The target is the regulatory protein SoxS from Rhodobacterales.

Target sequence: MIRKISALLFLWVASATFSTAGTELVMVEEPGCVYCMRWNTEVGPIYPKTPEGQAAPLRRIDLTESLPADLSFRSRPVFTPTFVLMRDGQEVSRIEGYMGDNLFWGMLGMMFEQNSVHRSGG

Starting binder sequence: MEFEEFLRRLRDFMQRNGSEEEAREMERIFRRMRRFMERRKREGRRYYFAYRGAESEEEREAMRAFYRFIQRNPRKFREFMRELQQ

Co-folded model of the target and the binder:
Amino acid sequence: MIRKISALLFLWVASATFSTAGTELVMVEEPGCVYCMRWNTEVGPIYPKTPEGQAAPLRRIDLTESLPADLSFRSRPVFTPTFVLMRDGQEVSRIEGYMGDNLFWGMLGMMFEQNSVHRSGG
Amino acid sequence: MEFEEFLRRLRDFMQRNGSEEEAREMERIFRRMRRFMERRKREGRRYYFAYRGAESEEEREAMRAFYRFIQRNPRKFREFMRELQQ
């Protein structure tokens, strides 16, 4: 008896989705950081709803704790907030500081363009 | 803080703390960006430093020049940000 096995097994490689899924924006924060609290108020609620937030989902880390083992930083962050663009756990670029939403969106947009982060609707 | 004030303070910081070349580059960036900000003011609009809001390739090029300047001068930019956050 010959069982007909569909050739579908070799085409289910989610190649396109993995490249997008490997990108994240790491926010390095710490307790008592005034400008971190400002970002959390002014940008935080909106960020996941934007093309930028969908292309690079936010991940928060606390600078006072050990850095996550799955993340490779070019250098240990020394300023909060710091926003680190990660691709497959590897640092691509960073923005140090937050001085308001206008500057944040502008700098983020430049970082994404320089590093080929695709955004839908942009 | 408004974006124009941020740029003005960064320019002044680089004049005090940067090399002669760095200070001149930041001054050129400030003048380029100021033209776009002044146009918005004449039109009764607020300037937003958002890449999607740029109205010409010349404006996008000025924004890229500013971004590259920051990325090439990470230690001085961090010092500037510390000064602002104090």

Every structure and outcome here is a computed prediction, untested by experiment.

What happens when the binder takes A50S in a loop and M81Y in helix 4?

Result: No predicted change, so the starting design remains the baseline. Tyr81 keeps methionine's contacts with target Phe79, Gly97 and Met99 and adds a hydrogen bond to the backbone of target Tyr98. Ser50 makes no lasting contact, and the binder loses links elsewhere, including a salt bridge to target Glu113, which may offset the new bond.

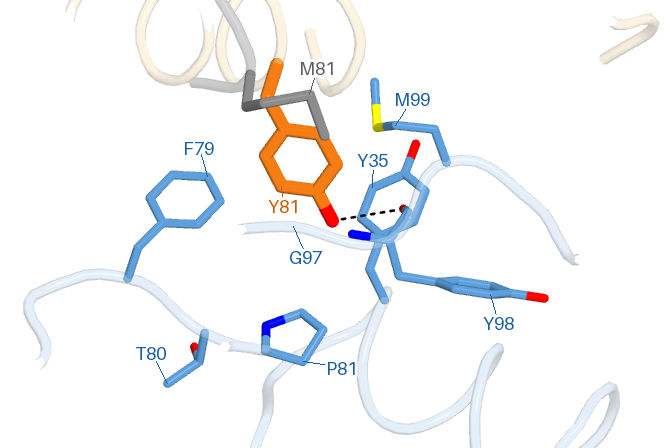
M81Y near target Phe79, Gly97, Tyr98 and Met99, with the old side chain gray, the new one orange and target residues blue. Only one of the repeated predictions is pictured each time, with dashes for its possible hydrogen bonds; the discussion ignores those that don't recur across predictions.

How do L10M in helix 1 and I70V in helix 3 fare?

Result: A predicted gain, and both swaps enter the baseline. Binder position 10 stays off the target, while the smaller Val70 rests against target Met107 just as isoleucine does. These contacts do not explain the improvement.

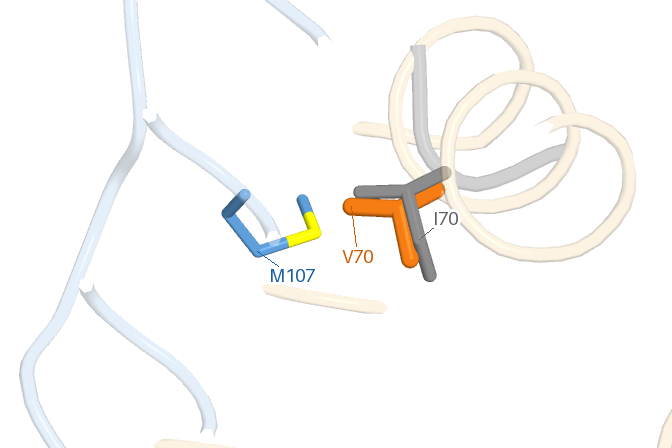
I70V beside target Met107.

What about Y48Q in the loop with Q85N near the binder's end?

Result: The predicted loss is large. Gln48 only grazes target Asn102, which the tyrosine ring lies against. The shorter Asn85 still reaches target Tyr35, but binder Arg78 loses contact with target Phe79. Reduced packing may be responsible, though neither swap is tested alone.

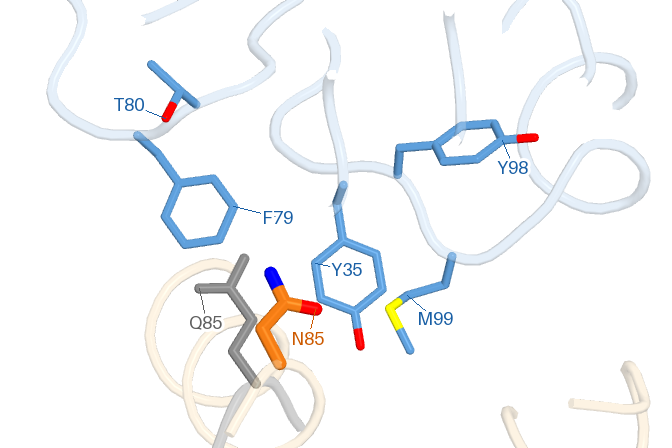
Q85N near target Tyr35, Phe79 and Met99.

What do R78I and R82I do in helix 4?

Result: They bring a large predicted loss. In the baseline, binder Arg78 forms a salt bridge with target Glu96, Arg82 hydrogen-bonds to the backbone of target Val78, and both lie against target Phe79. Isoleucine's side chain can supply neither polar link, a plausible cause, but the variant cannot be placed reliably, so its contacts are unknown.

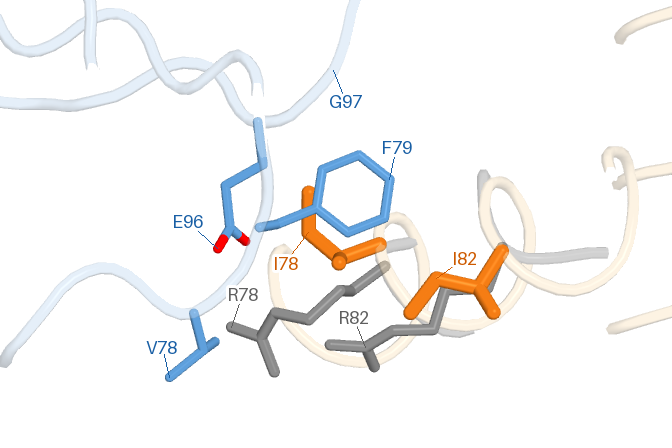
R78I and R82I near target Val78, Phe79 and Glu96, with the variant laid onto the earlier pose.

How does the binder respond to L7F in helix 1 and F77Y in helix 4?

Result: With a predicted gain, making this variant the baseline. Phe7 reaches target Leu103, where leucine has no lasting contact, while Tyr77 only brushes the target. Binder Met63 also picks up target Gly106 and Met107, as binder Phe49 gives up Leu103 and Met107. The ring against a hydrophobic patch is a likely contributor, but credit belongs to the pair.

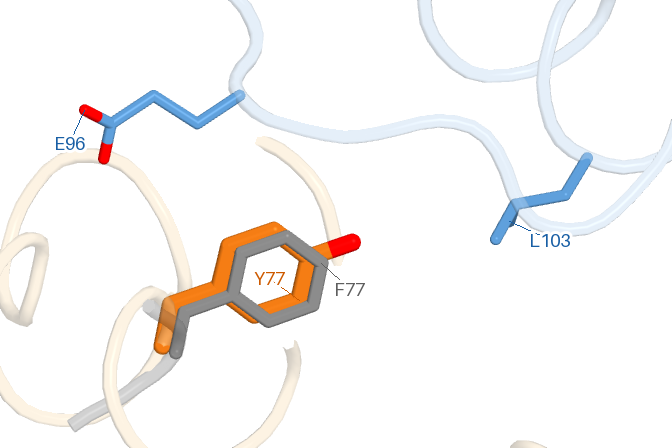
F77Y near target Glu96 and Leu103.

What follows from A50L in the loop and R68Q in helix 3?

Result: The prediction is about level, and the baseline stays. Binder position 50 loses its backbone hydrogen bond to target Asn102, and position 68 its hydrogen bond to target Gln114. Both links appear dispensable.

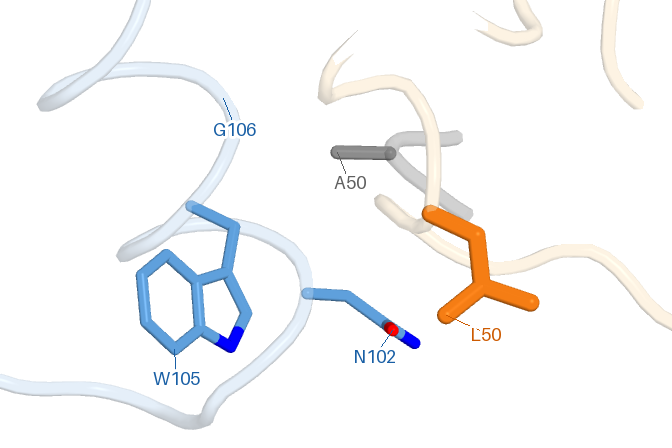
A50L near target Asn102, Trp105 and Gly106.

And two loop swaps, A50S and R52Y?

Result: There is no predicted change, and neither is kept. Ser50 drops the bond to target Asn102. Tyr52 gives up arginine's salt bridge to target Glu52 and its packing on target Thr50 and Trp105. This part of the loop seems to contribute little, despite its attractive charge pair.

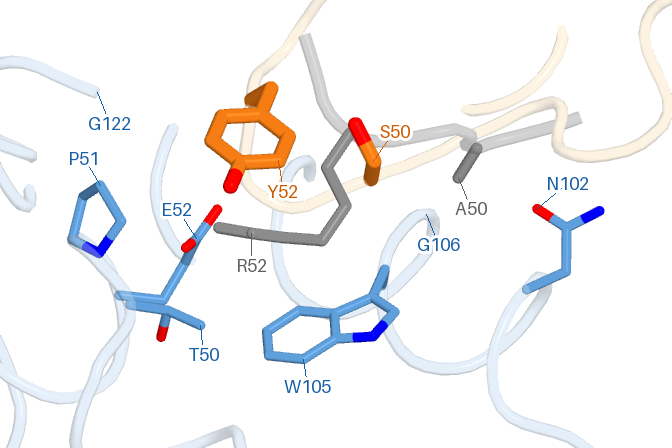
R52Y and A50S near target Thr50, Glu52, Asn102 and Trp105.

What if helix 1 takes F3N and F6S?

Result: A predicted loss. The binder's two phenylalanines together cover target Met99, Asn102 and Leu103. Asn3 merely skims that stretch, and Ser6 retains only Met99. Small polar side chains probably cover this largely hydrophobic surface poorly, and new polar links elsewhere, including a salt bridge to target Arg38, do not rescue the variant.

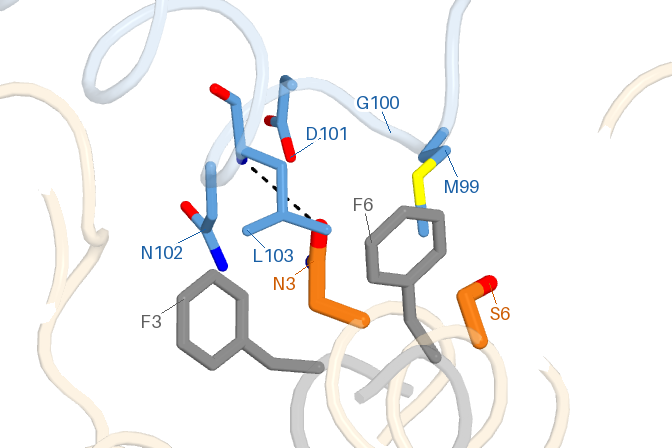
F3N and F6S near target Met99, Asn102 and Leu103.

Where do F49L in the loop and F66Y in helix 3 lead?

Result: To a predicted loss. Leu49 loses phenylalanine's contact with target Gly106 and the backbone hydrogen bond to target Asn102. Tyr66 keeps target Met107 and adds Leu103, but brings a hydroxyl toward nonpolar side chains. Either the loosened loop or that polar group could be the cost.

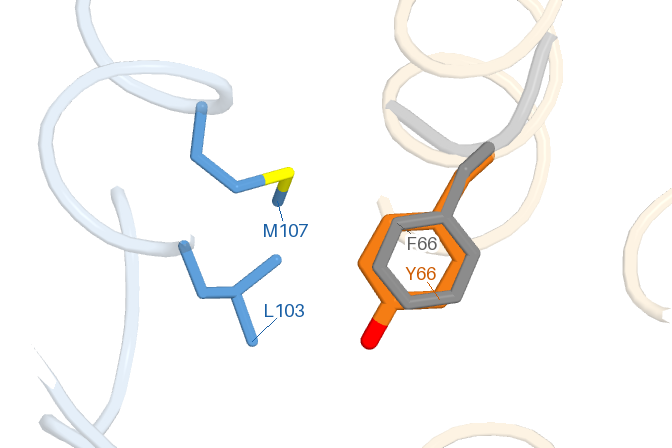
F66Y beside target Leu103 and Met107.

How does R68Q fare alongside R78H?

Result: Essentially no predicted change, so the baseline holds. Gln68 again loses the bond to target Gln114. His78 lets go of target Val78 but stays against Phe79, and it replaces the salt bridge to target Glu96 with a hydrogen bond. A polar partner for that carboxylate may be enough, even without a full charge.

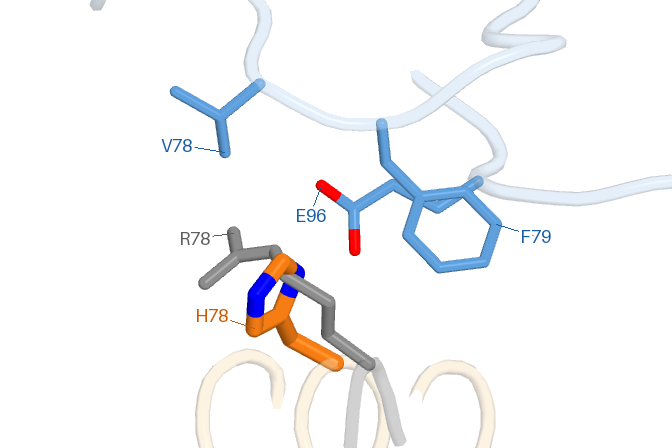
R78H near target Val78, Phe79 and Glu96.

What comes of F3I in helix 1 with F66D in helix 3?

Result: A large predicted loss. Ile3 keeps target Leu103 but loses Asn102, and Asp66 abandons the phenylalanine's contact with target Met107. The binder shifts, and its Met63 and Arg64 lose packing on the target helix. A carboxylate is costly to bury beside methionine, making Asp66 the likelier cause, though it is not isolated.

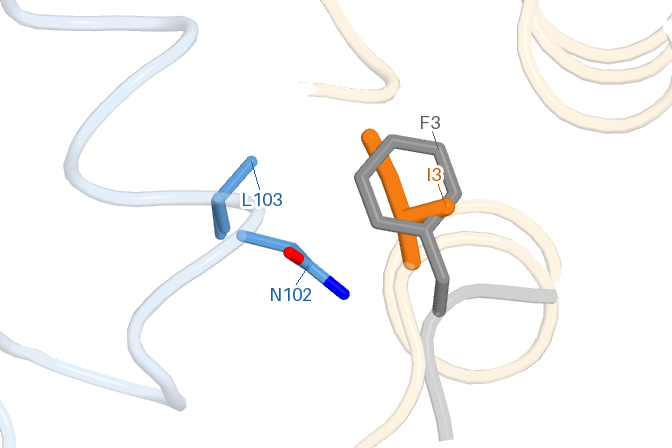
F3I near target Asn102 and Leu103.

What about R60Q in helix 3 with R78F in helix 4?

Result: This variant shows a large predicted loss. Binder position 60 only brushes target Met110, before and after. Phe78 preserves packing on target Val78 and Phe79 but offers Glu96 no partner, and the hydrogen bonds from binder Gln71 and Arg82 disappear. The comparison with histidine suggests that a ring here also needs a suitable polar group.

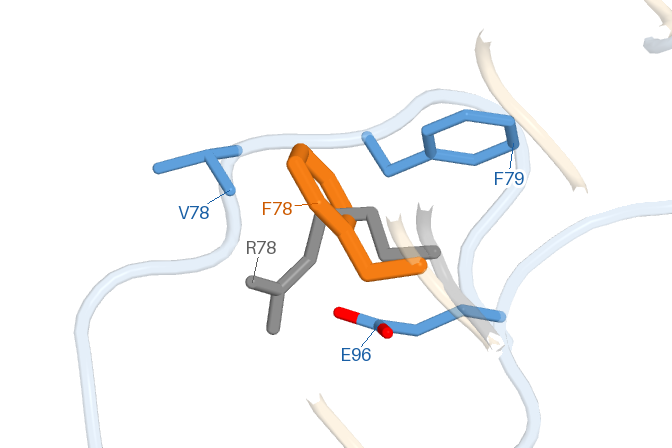
R78F near target Val78, Phe79 and Glu96.

How do R78Y and R82M compare with the baseline?

Result: They amount to a large predicted loss. Both still lie against target Phe79, but Tyr78 makes no bond to target Glu96 despite its hydroxyl, and Met82 loses the bond to the backbone of target Val78. Packing alone appears insufficient at this site.

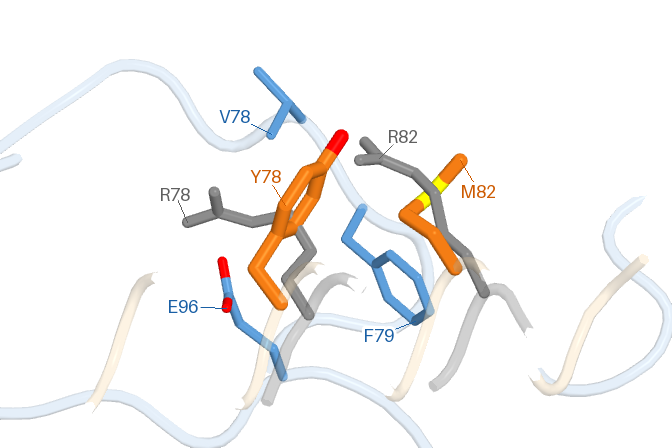
R78Y and R82M near target Val78, Phe79 and Glu96.

What is the effect of Y51I in the loop and R68K in helix 3?

Result: The prediction hardly moves, and the baseline stands. Ile51 gives up only a glancing contact with target Asn102. Lys68 keeps the positive charge but loses the bond to target Gln114, again at no evident cost.

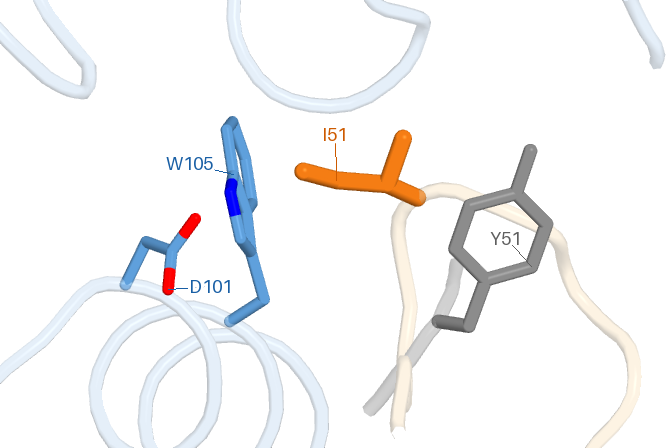
Y51I near target Asp101 and Trp105, with the old binder laid onto the new pose.

What happens with leucine at two binder positions, M63L and Q85L?

Result: A predicted loss follows. Binder Met63 spans target Leu103, Gly106, Met107 and Met110, whereas the shorter, branched Leu63 misses Leu103 and Met107. Leu85 keeps glutamine's contacts with target Tyr35 and Phe79. Lost reach at position 63 is the visible explanation, although the missing amide at 85 may also matter.

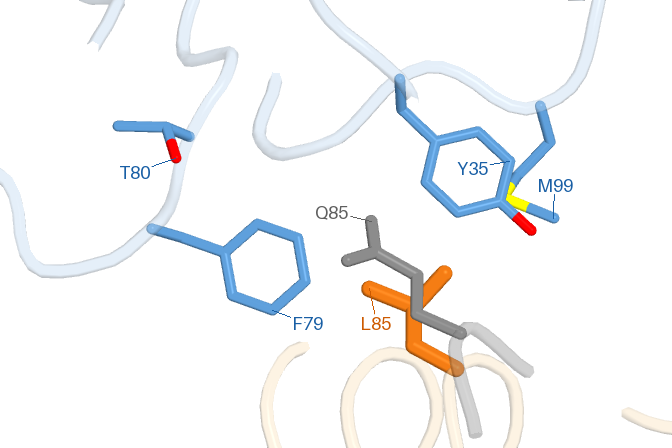
Q85L near target Tyr35 and Phe79.

And phenylalanine at two positions, Y51F and R68F?

Result: No predicted change, and the swaps are set aside. Phe51 settles against target Gly106, while Phe68 trades the hydrogen bond to target Gln114 for packing on it. New contacts at these tolerant positions bring no apparent benefit.

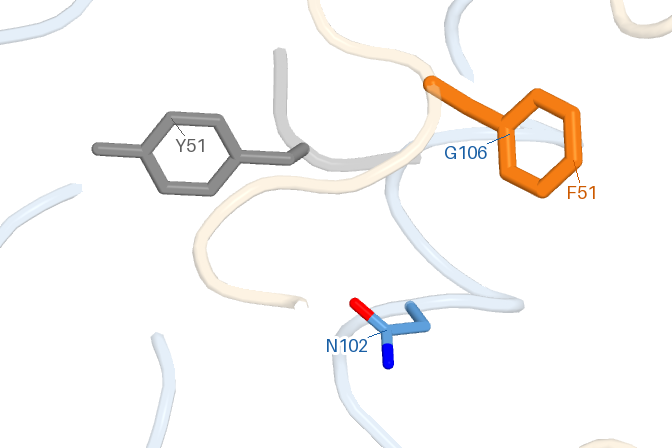
Y51F near target Asn102 and Gly106, with the old binder laid onto the new pose.

How does the binder take Y67A in helix 3 with Q85R in helix 4?

Result: It suffers a large predicted loss. Binder Tyr67 lies across target Met107, Met110, Met111 and Gln114 and hydrogen-bonds to Ser93; alanine retains only Met110. Binder Gln71 also leaves target Ser93 and Arg94 for Gln114. Arg85 keeps its packing and adds a bond to the backbone of target Thr80, so the missing ring is the likelier cause.

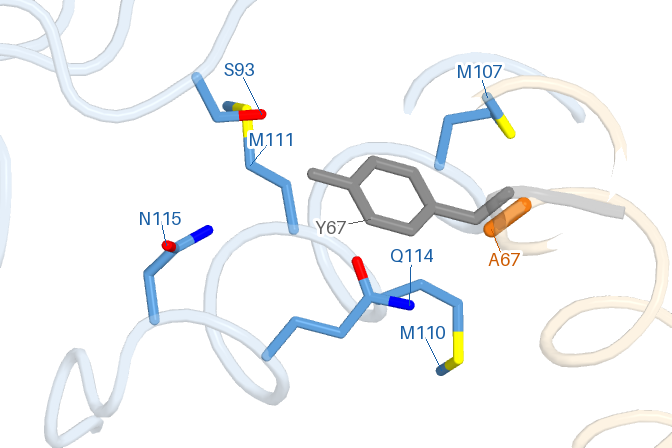
Y67A near target Ser93, Met107, Met110, Met111 and Gln114.

What do R60E and Y67L do together in helix 3?

Result: The outcome is a large predicted loss. Leu67 holds target Met110 and Met111 but loses Met107, Gln114 and the bond to Ser93. Glu60 also places a negative charge near target Glu113. Repulsion and incomplete replacement of the tyrosine may both contribute.

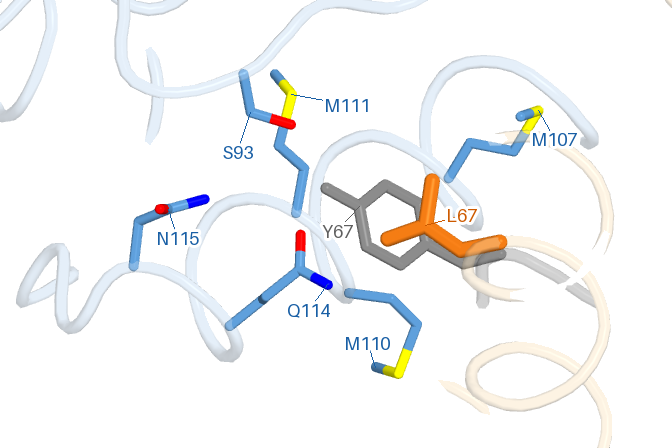
Y67L near target Ser93, Met107, Met110, Met111 and Gln114.

The best design carries L7F, L10M, I70V and F77Y. It represents a large predicted gain over the start, and its interface is modelled with confidence.

Final binder sequence: MEFEEFFRRMRDFMQRNGSEEEAREMERIFRRMRRFMERRKREGRRYYFAYRGAESEEEREAMRAFYRFVQRNPRKYREFMRELQQ

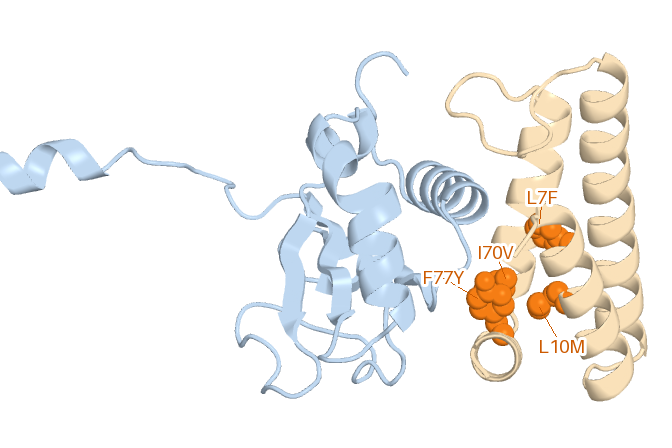
The final complex, with the target pale blue, the binder pale orange and side chains that differ from the start as orange spheres.

What, then, does this target want? With the caution that every variant changes two residues, the predictions favor hydrophobic cover over target Met99, Leu103, Met107 and Met110. The binder supplies it through phenylalanines at 3, 6, 7 and 66, a flexible methionine at 63 and a compact valine at 70. Tyrosine at 67 combines broad packing with a hydrogen bond to target Ser93, alongside binder Gln71.

Around target Val78, Phe79 and Glu96, the predictions favor side chains that both pack and donate hydrogen bonds: arginine or histidine at binder position 78, and arginine at 82. Binder Tyr48, Phe49 and Gln85 are worth retaining on less direct evidence, while positions 50, 51, 52 and 68 tolerate the swaps tried. The changes to avoid are small polar or charged residues over the hydrophobic patch, a smaller side chain at 67, leaving target Glu96 without a partner, and probably an acid near target Glu113.